# Designing a minibinder against bacterial GDP-mannose pyrophosphatase

The target is a bacterial GDP-mannose pyrophosphatase.

Target sequence: MPFELIKSETLLKGRAFAIRRDWLKTPDGRETKYDIIEHGGSVILVPLDADGNLLFVRQYRHAAGTDLLELPAGTLDEGEEPAVCAAREIREETGFAAGTLEKIGEFYLAPGYSTEFMVVYLATDLKHDPLEADADEFLSVEKIPVKQALEMAEKGGIPDAKSLAALLLAQRYLW

Starting binder sequence: GMTLREEIEEIRRIVDELAAAGKMDEARARSLRDELHEIIARADGDPELRELFRSVMPELQRAFTAYIKANR

Folding the sequences together gives this model.
Amino acid sequence: MPFELIKSETLLKGRAFAIRRDWLKTPDGRETKYDIIEHGGSVILVPLDADGNLLFVRQYRHAAGTDLLELPAGTLDEGEEPAVCAAREIREETGFAAGTLEKIGEFYLAPGYSTEFMVVYLATDLKHDPLEADADEFLSVEKIPVKQALEMAEKGGIPDAKSLAALLLAQRYLW
Amino acid sequence: GMTLREEIEEIRRIVDELAAAGKMDEARARSLRDELHEIIARADGDPELRELFRSVMPELQRAFTAYIKANR
Repeated sequence: MPFELIKSETLLKGRAFAIRRDWLKTPDGRETKYDIIEHGGSVILVPLDADGNLLFVRQYRHAAGTDLLELPAGTLDEGEEPAVCAAREIREETGFAAGTLEKIGEFYLAPGYSTEFMVVYLATDLKHDPLEADADEFLSVEKIPVKQALEMAEKGGIPDAKSLAALLLAQRYLW
Repeated sequence: GMTLREEIEEIRRIVDELAAAGKMDEARARSLRDELHEIIARADGDPELRELFRSVMPELQRAFTAYIKANR
């Protein structure tokens, strides 16, 4: 039985996302509400160099209270196509341009409360060609051999869901 | 016998041929990758040979990626 949208209200409009409250009629006729993080979407990259390394970034994540090791990722600018975003973000975050970008998957990041939808790109034929990072980005680049990265992911050494999902989708392409 | 440079250049030729013919498959790609790694291990850090290796590897990766996508 379908839920029916009764009304929506923006509760907060921030820089990165908005918070929206939707009132719904449940299939059994009751009223309920969901608070939704409204997000414009994002990309995540799996950058593989010729030497068999993956390029990760390490950055402080305040919500986690610690630095996290992550695959490079970024939010789409308004109206930006995912492939254009991926090409920009890898240069900004790693200092390398991808000679080849291949879409290899997509997923909802946290659909229980967020609209964020991520597109996954395998990035190969990497060439040093940096682009100035966002003023709010403070990160460092780590090159990790594919085998080591996959072992770390398996053993809980990469506690970042989008990175784990991207590695899973990419693993057939990694060698 | 062939020099290490000649061995890498022969692999580049094979990669180009298989990619152009659409005949690169997973087993062939992995075999060529393993050969490249064996050659570079014998190169003992020679910078010219490492540069050559790095020029061939992306082409092999592209052909392999195309195969995987076509067979998903």

Every structure and outcome here comes from computational prediction, and none has been measured.

## The contacts around target Y173 and W175

The first variant combines the binder changes R33H and K69A, and it is a better predicted binder than the starting design. In helix 2, histidine rests against target W175 as the arginine did. In helix 3, alanine gives up the lysine's salt bridge to target E102, its hydrogen bond to the K103 backbone and its contact with Y173. These losses don't explain the gain, and neither change can be credited alone. Both carry forward into the incumbent, meaning the best design so far.

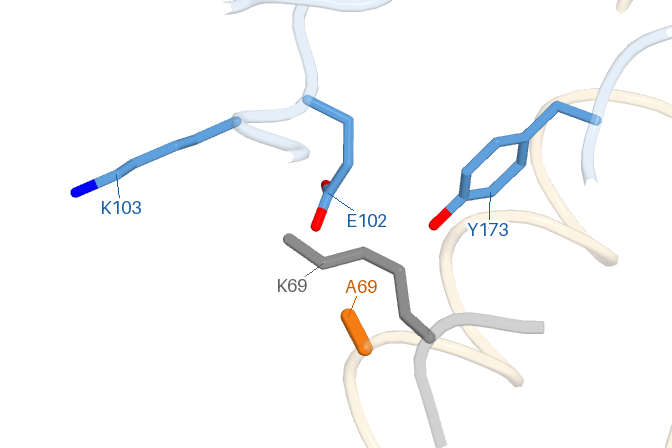
K69A beside target E102, K103 and Y173, with the old side chain in gray, the new one in orange and target residues in blue. Here and below, any dashes link polar atoms that lie close in one sampled model; only those that persist from model to model count as bonds in the text.

With F64H in helix 3, predicted affinity falls. The phenylalanine lies against both target Y173 and W175, whereas histidine keeps W175, adds a hydrogen bond to it and loses Y173. The new bond probably cannot make up for a larger, nonpolar ring that spans both aromatics.

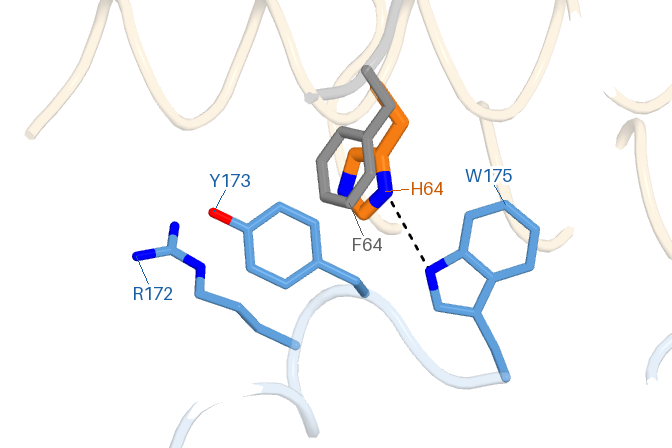
F64H with target R172, Y173 and W175.

H37R, in helix 2, is strongly disfavored by the calculation. Binder H37 has no consistent contact with the target, yet the arginine variant cannot be placed reliably, so the contacts offer no explanation.

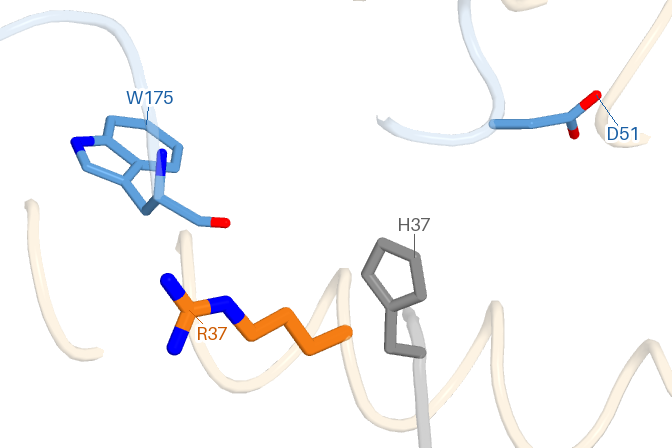
H37R overlaid on the earlier design's pose, near target D51 and W175.

Pairing T65L in helix 3 with R72W at the binder's C-terminus gives a much poorer predicted binder. In the incumbent, T65 sits against target E102, L122 and Y173, while R72 only grazes target R172. The variant has no dependable binding geometry. Either new side chain could be a poor fit, but their effects can't be separated.

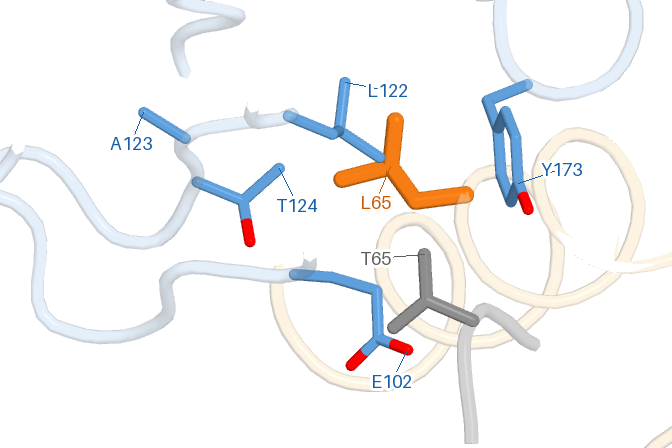
T65L superimposed on the earlier design's pose, with target E102, L122, A123, T124 and Y173.

F53Y and F64Y together, both in helix 3, lower predicted affinity sharply. Binder Y53 gains a hydrogen bond to the backbone of target A50, which the phenylalanine only brushed. Binder Y64 keeps both aromatic partners and bonds to the backbone of target R172. The contacts alone would suggest an improvement. One possibility is that taking a hydroxyl out of water costs more than its new bond returns.

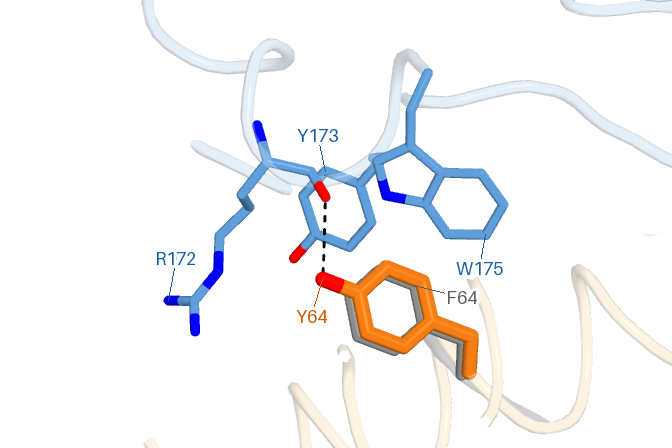
F64Y against target R172, Y173 and W175.

## The target strands at E102 and L122

T65I makes a much better predicted binder and joins R33H and K69A in the incumbent. Isoleucine meets the same target residues as threonine: E102, L122 and Y173. It keeps the branch at the beta carbon but replaces the hydroxyl with hydrocarbon, which likely suits the leucine and the tyrosine ring. The earlier leucine at this position lacks that branch, so shape may matter too, although R72W clouds the comparison.

Part of the gain may arise elsewhere. Binder R72 now forms a salt bridge with target E102 and a hydrogen bond to the K103 backbone, the same links that binder K69 originally made. Meanwhile, binder Q61 loses its contact with target L48.

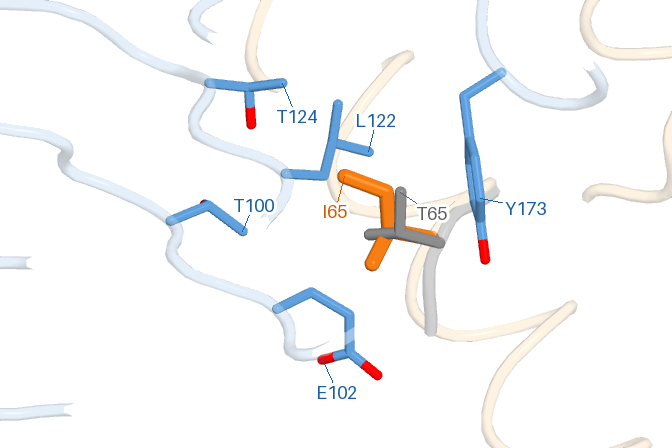
T65I among target T100, E102, L122, T124 and Y173.

## The aromatic patch and the periphery

On the new incumbent, F64H is strongly disfavored. Histidine again holds on to target W175 and loses Y173, this time with no hydrogen bond in return, and binder R72 loses its bond to the target K103 backbone. The repeat supports the idea that position 64 needs to reach both rings.

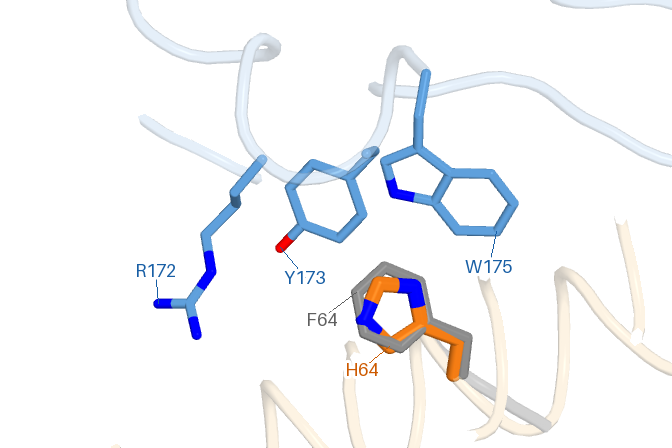
F64H in the I65 design, with target R172, Y173 and W175.

Predicted affinity falls steeply with E7L, in helix 1. The glutamate makes no lasting target contact, and the leucine variant yields no trustworthy complex. Replacing a charge with a greasy side chain might disturb the binder's own fold, but the interface gives no answer.

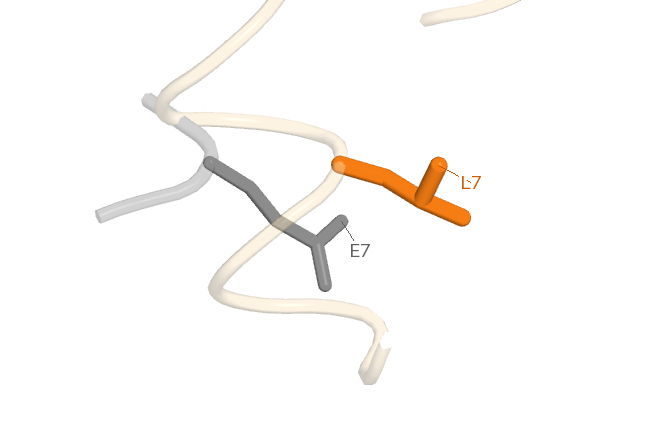
E7L, with no target residue near enough to draw.

E26Q in helix 2, combined with A69K, produces a far poorer predicted binder. In the incumbent, E26 lightly touches target R172 and W175, and A69 just reaches target E102. The variant's placement is too uncertain to read contacts from. Losing a negative charge near R172 could matter, though this pair doesn't isolate it.

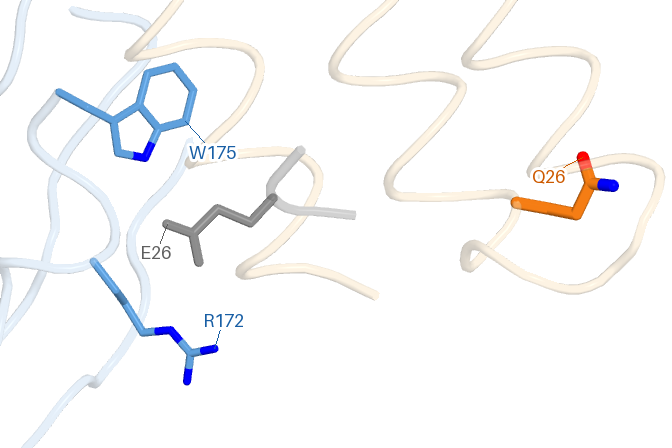
E26Q laid onto the earlier design's pose, beside target R172 and W175.

The calculation also strongly disfavors H37Q. Binder H37 now makes glancing contact with target D51, and glutamine, like arginine before it, leaves the binding mode unresolved. The histidine may have a structural role that its sparse target contacts don't reveal.

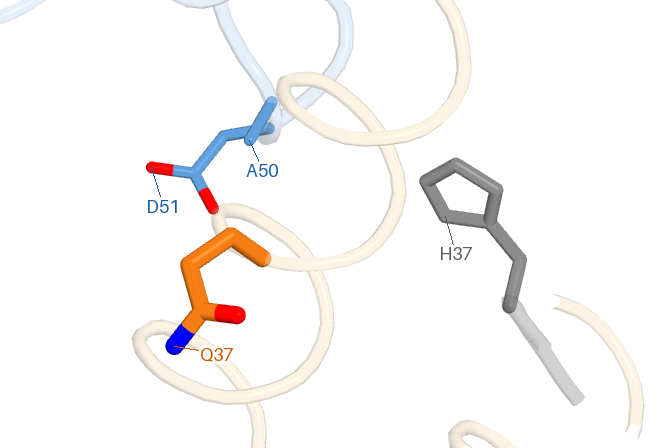
H37Q overlaid on the earlier design's pose, near target A50 and D51.

R62K, in helix 3, leaves predicted affinity about the same. Arginine hydrogen-bonds to target T100 and forms a salt bridge with D125, while lysine only skims T100. Binder R72 also loses its bond to the target K103 backbone. These polar links appear dispensable, at least with the positive charge retained. The incumbent keeps R62.

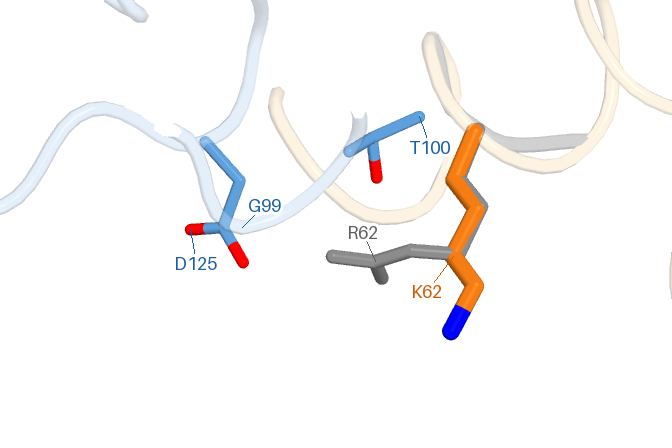
R62K with target G99, T100 and D125.

The variant carrying F64L and R72Q is a much poorer predicted binder. Leucine touches target W175 but misses Y173, and glutamine gives up the links to target E102 and K103. A new salt bridge between binder E26 and target R172 evidently doesn't compensate. The loss of Y173 echoes F64H, but either change could drive the drop.

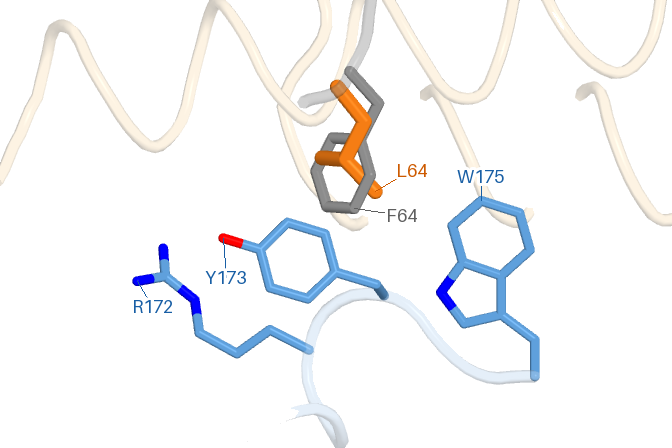
F64L beside target R172, Y173 and W175.

## Helix 3 along the target loops and neighboring surface

M57F brings a large fall in predicted affinity. Methionine lies against target A50, and with phenylalanine the binder finds no convincing position. A rigid ring may be too bulky for a space that a flexible chain can fit.

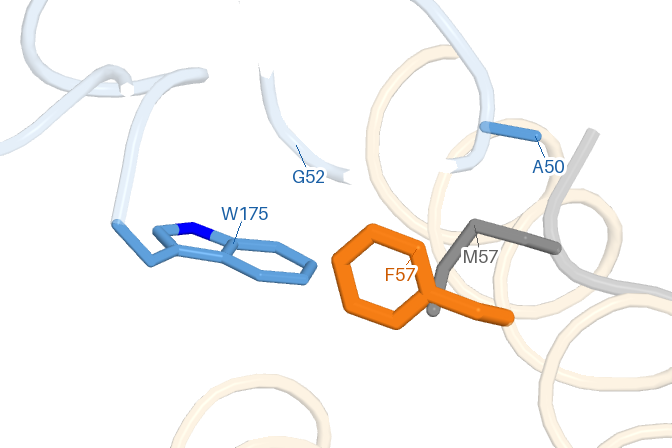
M57F superimposed on the earlier design's pose, with target A50, G52 and W175.

F53S is a poorer predicted binder. The phenylalanine has only marginal contact with target A50 and D51, and serine has none that persists. Binder R54 and P58 also lose their packing against A50, which suggests that the ring helps seat this stretch of helix on the target loop.

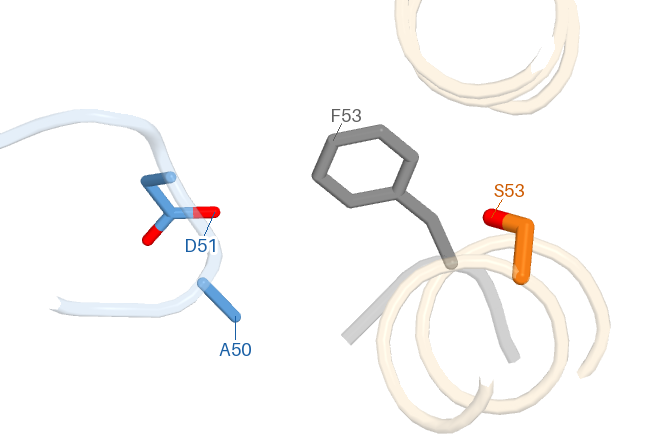
F53S near target A50 and D51.

P58G is disfavored by the calculation. Proline nestles against target A50 and D125, which glycine scarcely reaches. The neighbors rearrange: binder Q61 trades target T124 for a hydrogen bond to the D49 backbone, binder I65 picks up T124, and binder R62 loses its bond to target T100. Lost side-chain contact and a more flexible helix are both plausible causes.

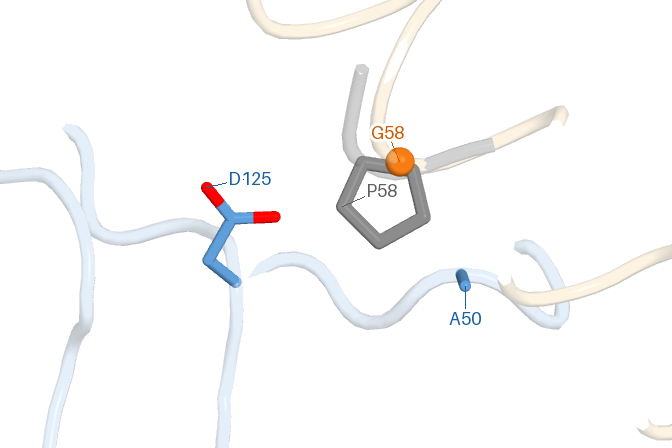
P58G with target A50 and D125.

With P58K, predicted affinity is essentially unchanged. Lysine preserves the contacts with target A50 and D125 and adds a salt bridge to D125, while target T124 again passes from binder Q61 to I65. Read alongside glycine, this suggests that the position needs a side chain to cover the surface, with little to gain from an added charge. Proline stays in the incumbent.

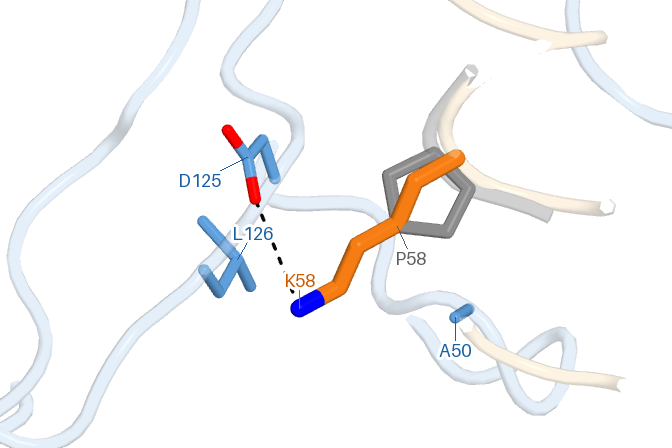
P58K with target A50, D125 and L126.

I68V with A69K comes out about level with the incumbent and is not carried forward. Valine keeps the isoleucine's contacts with target R172 and Y173, and lysine leans on target E102 without regaining its original salt bridge. Since A69K is tolerated here, E26Q becomes the likelier cause of the earlier pair's fall, though it is never tested alone.

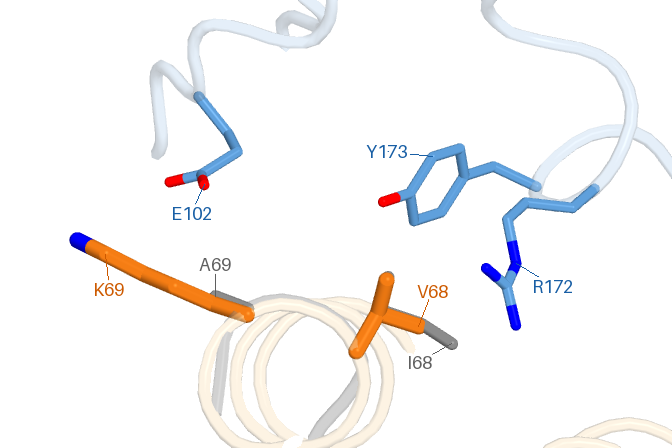
I68V and A69K with target E102, R172 and Y173.

## The interface as a whole

The best design overall carries R33H, T65I and K69A. It is a much better predicted binder than the starting design, and its interface is modelled with confidence.

Final binder sequence: GMTLREEIEEIRRIVDELAAAGKMDEARARSLHDELHEIIARADGDPELRELFRSVMPELQRAFIAYIAANR

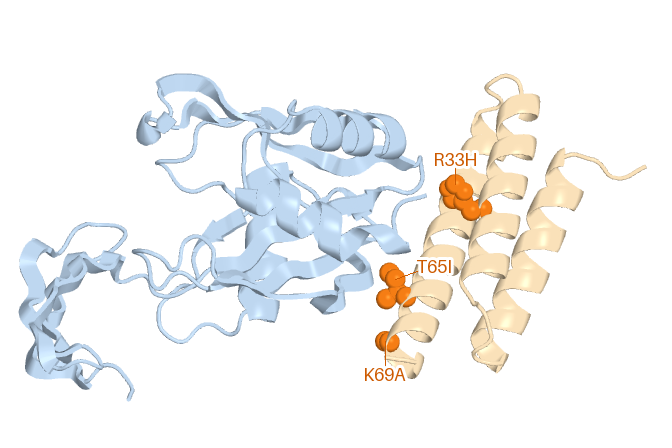
The final complex, with the target in pale blue, the binder in pale orange and the side chains that differ from the start as orange spheres.

The predictions favor a binder whose helix 3 presents closely fitting nonpolar side chains. The clearest evidence is for isoleucine at 65, against target E102, L122 and Y173, and for phenylalanine at 64, spanning target Y173 and W175. Binder I68 extends this patch to target R172, with valine tolerated alongside A69K. From helix 2, binder A29, R30 and H33 also gather around target W175.

Near target A50, the calculation favors methionine at 57, proline or lysine at 58 and a supporting phenylalanine at 53. Binder R54, R62 and R72 pair with target D51, D125 and E102, respectively, although lysine does about as well at 62.

The changes to avoid, according to the predictions, are histidine at 64, phenylalanine at 57, glycine at 58 and serine at 53. Binder E7 and H37, and probably E26, are best kept despite having little or no target contact. Extra hydrogen bonds and salt bridges do not reliably raise predicted affinity here, and the largest gain comes from making an existing contact more nonpolar while keeping its branched shape.